User: The target is an HMA2 domain-containing protein from Desulfovibrio.

Target sequence: MMLANLKFLKYVRSFTEGRVRLRHPALENPRIAGAAQRSLEGIPGIREVGINTQTGSVLLLYDPAVLDRETLADKGVLWAQWLDECLRDGTIRTPPSL

Starting minibinder: NVVLVMSEEEERLVELLARLKEKFENGEISPAEVMEAFYEMSDDEIDRLQELFNFAEAHAKESKRLRELVRLNEFLHKAFWRYLDEQQ

Expert: All structures and binding outcomes here are computed, and none is backed by experiment.

User: The first mutant makes the binder edits Q50S, L76W, H77Y and Q88S. Q50 hydrogen-bonds to the target's L6 backbone, L76 touches its L9, H77 its L3, A4 and L9, and Q88 its T16. What happens?

Expert: It comes out far behind the starting design in the prediction. No reliable binding arrangement emerges. Larger rings at 76 and 77 may crowd the target around L9, but the edits cannot be judged separately.

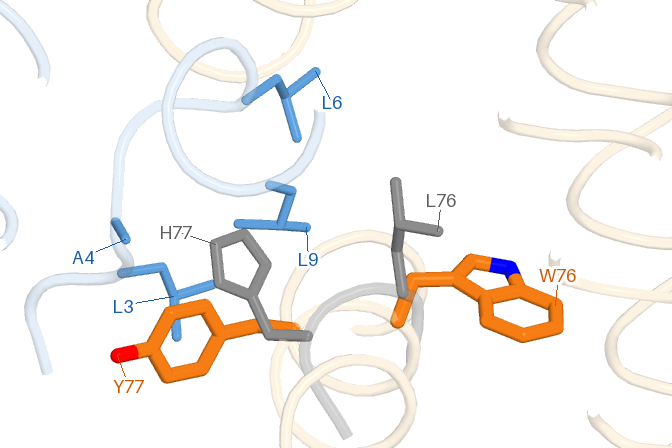
Binder edits H77Y and L76W overlaid on the starting pose near target L3, A4, L6 and L9, with old side chains gray, new ones orange and target residues blue. Only one of the repeated predictions is pictured each time, with dashes for its possible hydrogen bonds; some don't hold up in repeat predictions, and the text doesn't count them.

User: What about F38L, Y39H, N73H and H77V? F38 rests on target L9 and K10, Y39 on K10 and R13, N73 on L3, and H77 on L3, A4 and L9.

Expert: The modelled interface improves, making this the working design. L38 keeps the old contacts, H39 adds hydrogen bonds to target R13 and the K10 backbone, H73 bonds to the A4 backbone, and V77 sits against A4. The added hydrogen bonds plausibly help, though no edit is isolated.

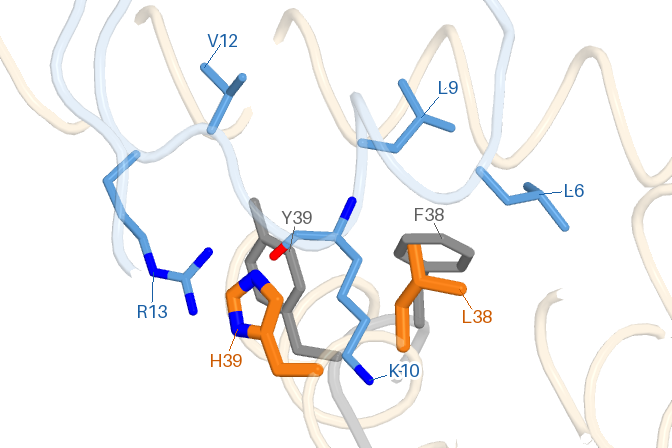
Y39H and F38L beside target L9, K10 and R13.

User: And D43S? In helix 3, binder D43 forms a salt bridge with target R88 and lies against target D84.

Expert: This mutant is predicted to bind better and is carried forward. S43 only grazes target K7, Y11, D84 and R88. Separating two negative charges probably outweighs losing the salt bridge.

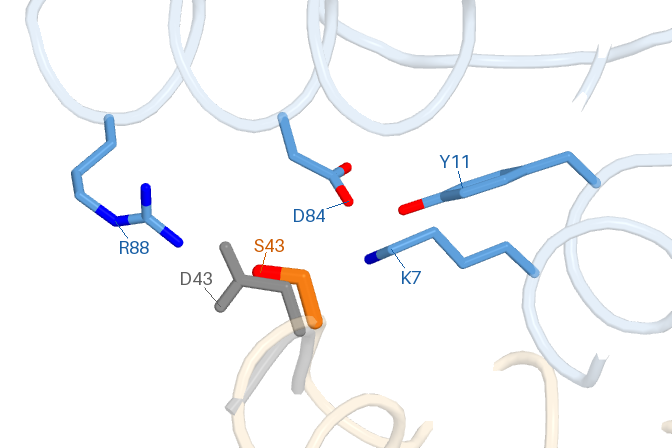
D43S among target K7, Y11, D84 and R88.

User: Binder F80, in helix 4, nestles against target F8, L9 and V12. How does F80Y fare?

Expert: It scores far below the working design. Y80 touches the same residues, while binder Q50 and H73 lose some packing. This greasy patch likely accommodates a polar hydroxyl poorly.

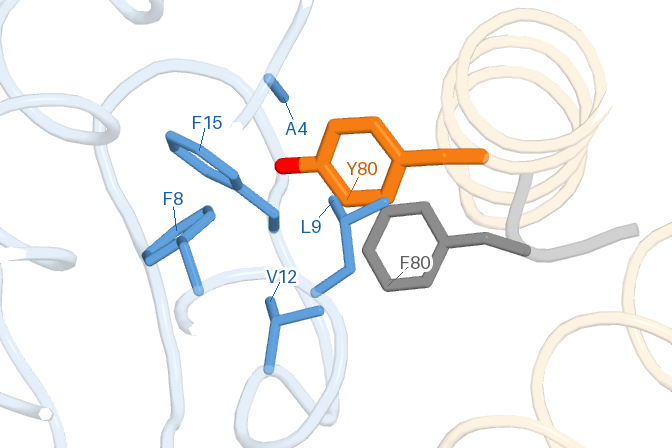
F80Y with target F8, L9 and V12.

User: What does L38S do? In helix 2, L38 leans on target L9, and its backbone hydrogen-bonds to K10.

Expert: It is expected to reduce affinity sharply. S38 makes no lasting contact, and binder M35 and H39 lose contacts with target L9 and K10 respectively. Serine seems too small and polar to hold this region together.

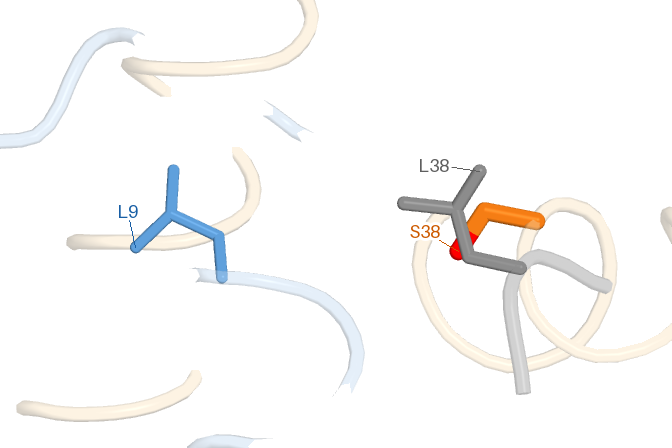
L38S next to target L9.

User: What about D85A, at a helix 4 position with no persistent target contact?

Expert: The prediction is essentially unchanged, and the working design stays. A85 also makes no contact, so this charge appears dispensable.

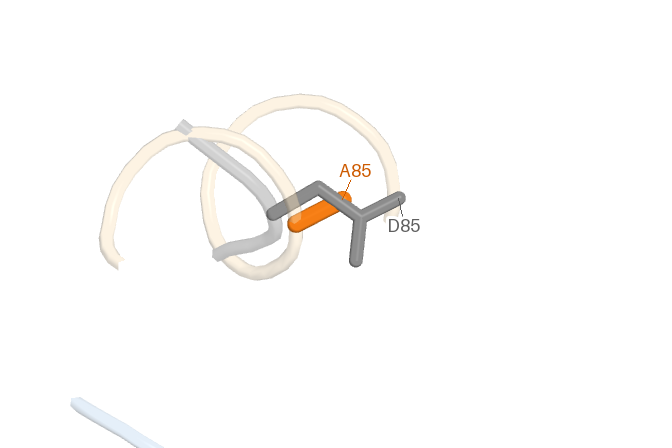
D85A, with no target residue near enough to draw.

User: And P31A? This proline in the binder's helix 2 has no regular contact with the target either.

Expert: It scores about level with the working design and is not kept. Alanine likewise stays clear of the target, which probably explains the tie.

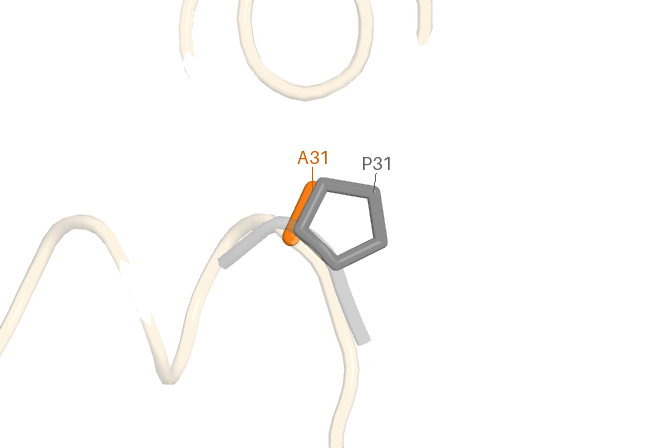
P31A, with no target residue within drawing range.

User: Now take I46V, K61H, L84I and D85A. Binder I46 touches target L6, K7 and K10, binder L84 touches S14 and F15, and K61 and D85 have no stable contacts.

Expert: The mutant comes out ahead in the prediction and becomes the working design. V46 retains only target L6, I84 keeps S14 and F15, and H61 and A85 stay out of contact. Binder L38 gains packing on target K10, and Y83 on R13. The reshaped hydrophobic side chains may let the helices settle more snugly. D85A was neutral alone, so the gain likely involves the other edits.

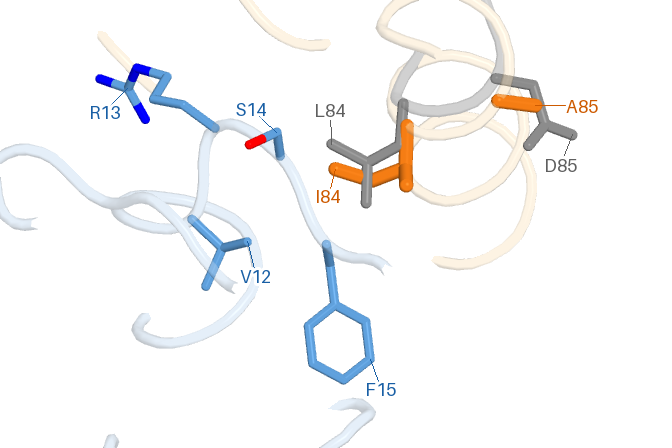
L84I and D85A, with target R13, S14 and F15.

User: How about M35I, H39Q, H73F and L76W? M35 touches target L9, H39 bonds to K10 and R13, H73 bonds to the A4 backbone, and L76 brushes L6 and L9.

Expert: The modelled interface deteriorates badly. Q39 hydrogen-bonds to the backbone of target L9, K10 and V12, but I35, F73 and W76 make no lasting contact, and binder L38 loses its hold. The new bonds apparently cannot make up for lost packing around target L9.

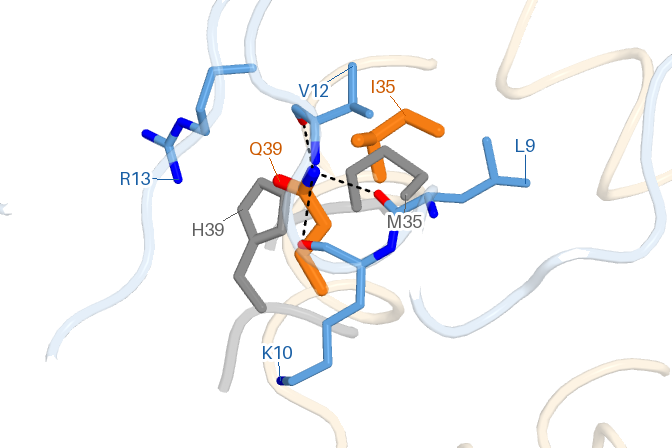
H39Q and M35I near target L9, K10, V12 and R13.

User: Q50, in helix 3, lies against target N5 and L6 and bonds to the L6 backbone. What does Q50E do?

Expert: It is predicted to bind worse. E50 keeps the same contacts, so they do not explain the drop. Partly burying a charge beside target L6 may be costly.

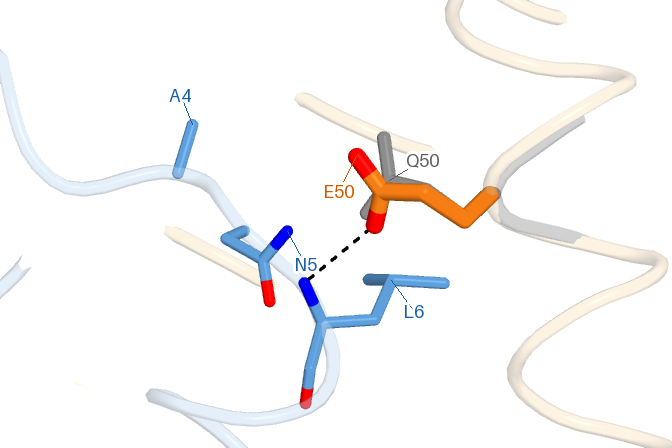
Q50E beside target A4, N5 and L6.

User: What about E40K, D44S, H73F and V77L? E40 grazes target K10, D44 forms a salt bridge with R88, and H73 and V77 both meet A4.

Expert: This mutant scores well below the working design. K40 and S44 are out of contact, F73 touches target A4 and L6, and L77 shifts to L9. Losing the salt bridge and the histidine's backbone hydrogen bond could both contribute.

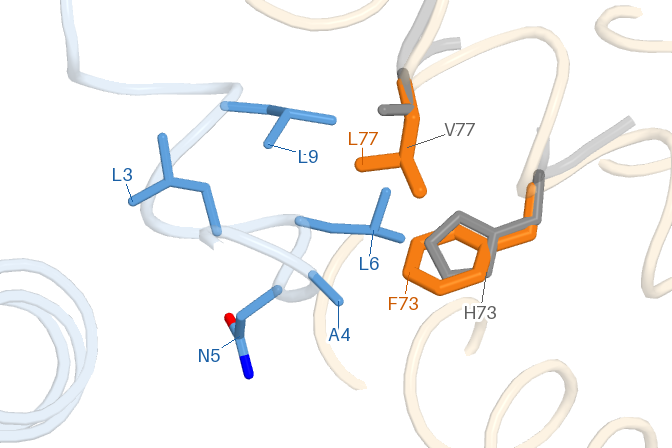
H73F and V77L near target A4, L6 and L9.

User: Consider L38H, H73Y, F80Y and I84L. L38 contacts target L9 and K10, H73 contacts A4, F80 covers F8, L9 and V12, and I84 meets S14 and F15.

Expert: A large loss of affinity is expected. H38 and Y73 hydrogen-bond to the target backbone, but Y80 moves to target L6 and L9, and binder L84 to V12 and R13. The interface appears to slip. F80Y, already unfavorable alone, may account for much of the loss.

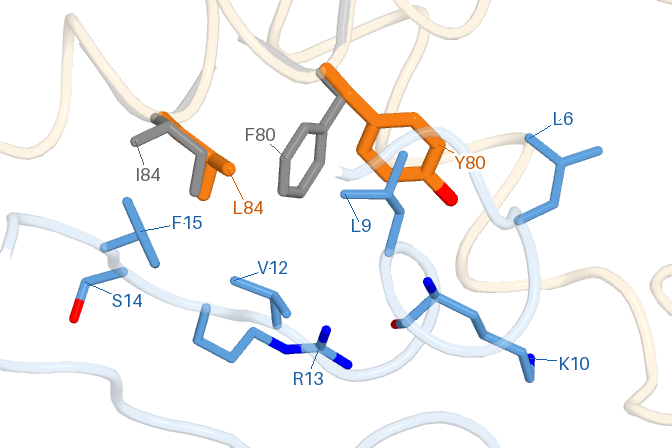
I84L and F80Y with target L6, L9, V12 and R13.

User: Binder M41 sits in a loop, its backbone bonded to target K10. How does M41Y do?

Expert: It comes out behind in the prediction. Y41 preserves that bond, but binder L38 loses its contacts with K10. The bulky ring may disturb the end of helix 2.

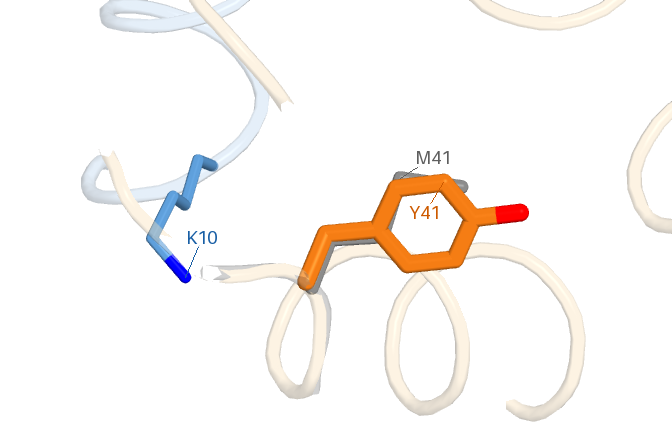
M41Y beside target K10.

User: And L38M, E40N, F80H and Q87E? L38 touches target L9 and K10, and F80 touches F8, L9 and V12. E40 skims K10, while Q87 skims R13 and S14.

Expert: The mutant is predicted to bind much worse. M38 moves to target L6, N40 and E87 lose touch, and H80 keeps the phenylalanine's partners. A polar ring on that hydrophobic patch and the loss of leucine's fit at 38 are both plausible causes.

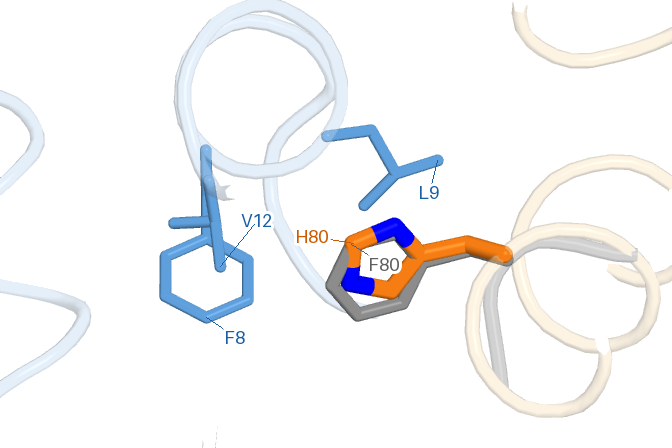
F80H against target F8, L9 and V12.

User: What happens with L38Q, replacing the leucine that rests on target L9 and K10?

Expert: The modelled interface deteriorates severely. Q38 only brushes target L6, L9 and K10, and binder M35, Q50 and H73 lose packing too. Glutamine is close to leucine in size, which suggests this position needs hydrophobic character as well as bulk.

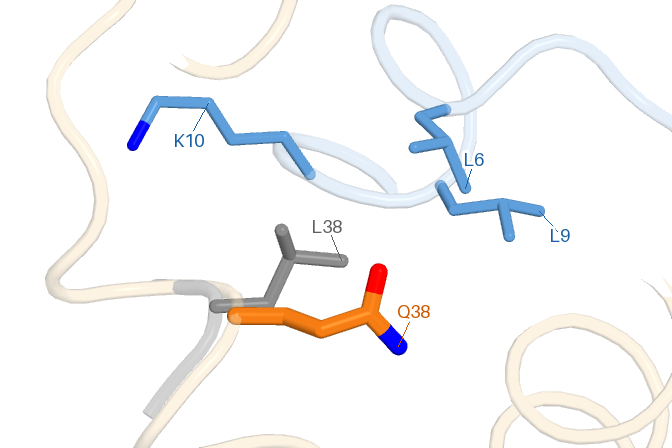
L38Q near target L6, L9 and K10.

User: What about H39D, F53S, H73Y and V77F? H39 engages target K10 and R13, F53 rests on L6, and H73 and V77 contact A4.

Expert: It falls far behind in the prediction. D39 forms salt bridges with target K10 and R13, Y73 keeps the A4 backbone bond, and F77 spreads across M1, L3, A4, L6 and L9. However, S53 loses target L6, and binder F80 loses F8. The larger rings may displace packing that matters more than the added contacts.

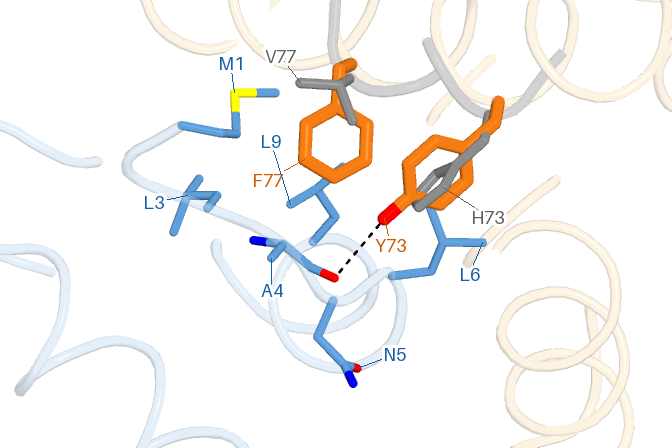
V77F and H73Y with target M1, L3, A4, L6 and L9.

User: How do L38R, L49Q, F53L and I84M fare? L38 contacts target L9 and K10, L49 and F53 both press on L6, and I84 meets S14 and F15.

Expert: Together they are expected to reduce affinity greatly. M84 extends to target R13, but R38 and Q49 make only glancing contact, and L53 leaves target L6. Stripping hydrophobic cover from L6 and L9 is the likely cost, perhaps worsened by placing arginine near target K10.

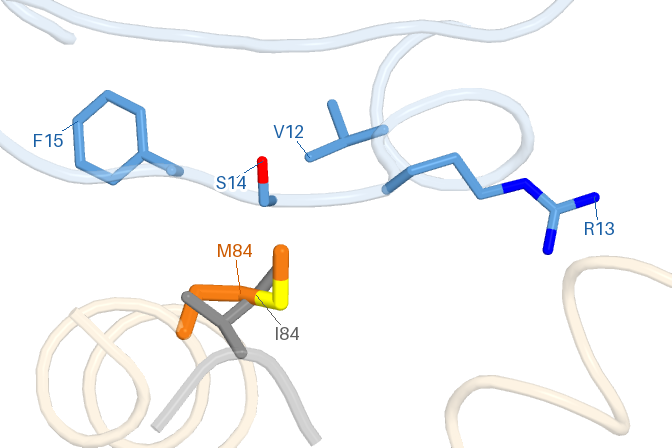
I84M beside target R13, S14 and F15.

User: Which design is best overall, and what does this target want?

Expert: The best carries F38L, Y39H, D43S, I46V, K61H, N73H, H77V, L84I and D85A. It is predicted to bind far better than the start, with a confidently modelled interface.

Final sequence: NVVLVMSEEEERLVELLARLKEKFENGEISPAEVMEALHEMSSDEVDRLQELFNFAEAHAHESKRLRELVRLHEFLVKAFWRYIAEQQ

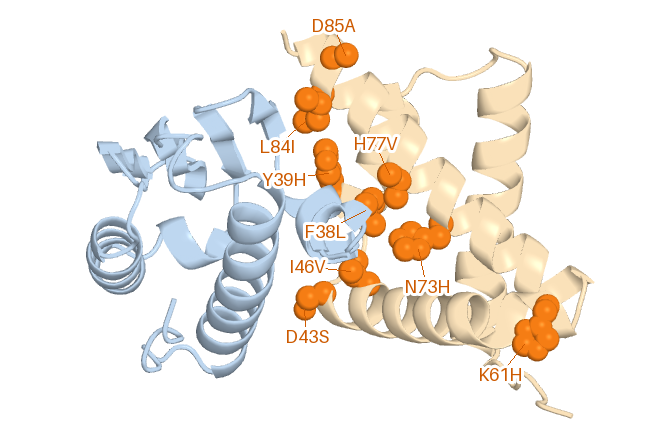
The final complex, with the target pale blue, the binder pale orange and side chains that differ from the start as orange spheres.

The predictions favor hydrophobic cover over the target's L6, F8, L9 and V12. The clearest preferences are leucine at binder position 38 and phenylalanine at 80. Binder M35 also covers target L9, while V46, L49 and F53 surround L6, V77 meets A4, and W81 and I84 reach F15.

Around that core, the favored design uses hydrogen-bonding side chains: H39 toward target R13, neutral Q50 toward the L6 backbone, and H73 toward the A4 backbone. Binder D44 and D47 pair with target R88 and K7, while position 43 does better with a small, neutral residue beside target D84. Binder positions 31 and 85 tolerate alanine.

The predictions argue against polar side chains at 38 or 80, negative charge at 43 or 50, and tyrosine at 41. Large aromatics at 73, 76 and 77 also look unfavorable, though they appear only alongside other edits. Extra hydrogen bonds or salt bridges do not rescue the modelled interface in mutants that disturb its hydrophobic packing.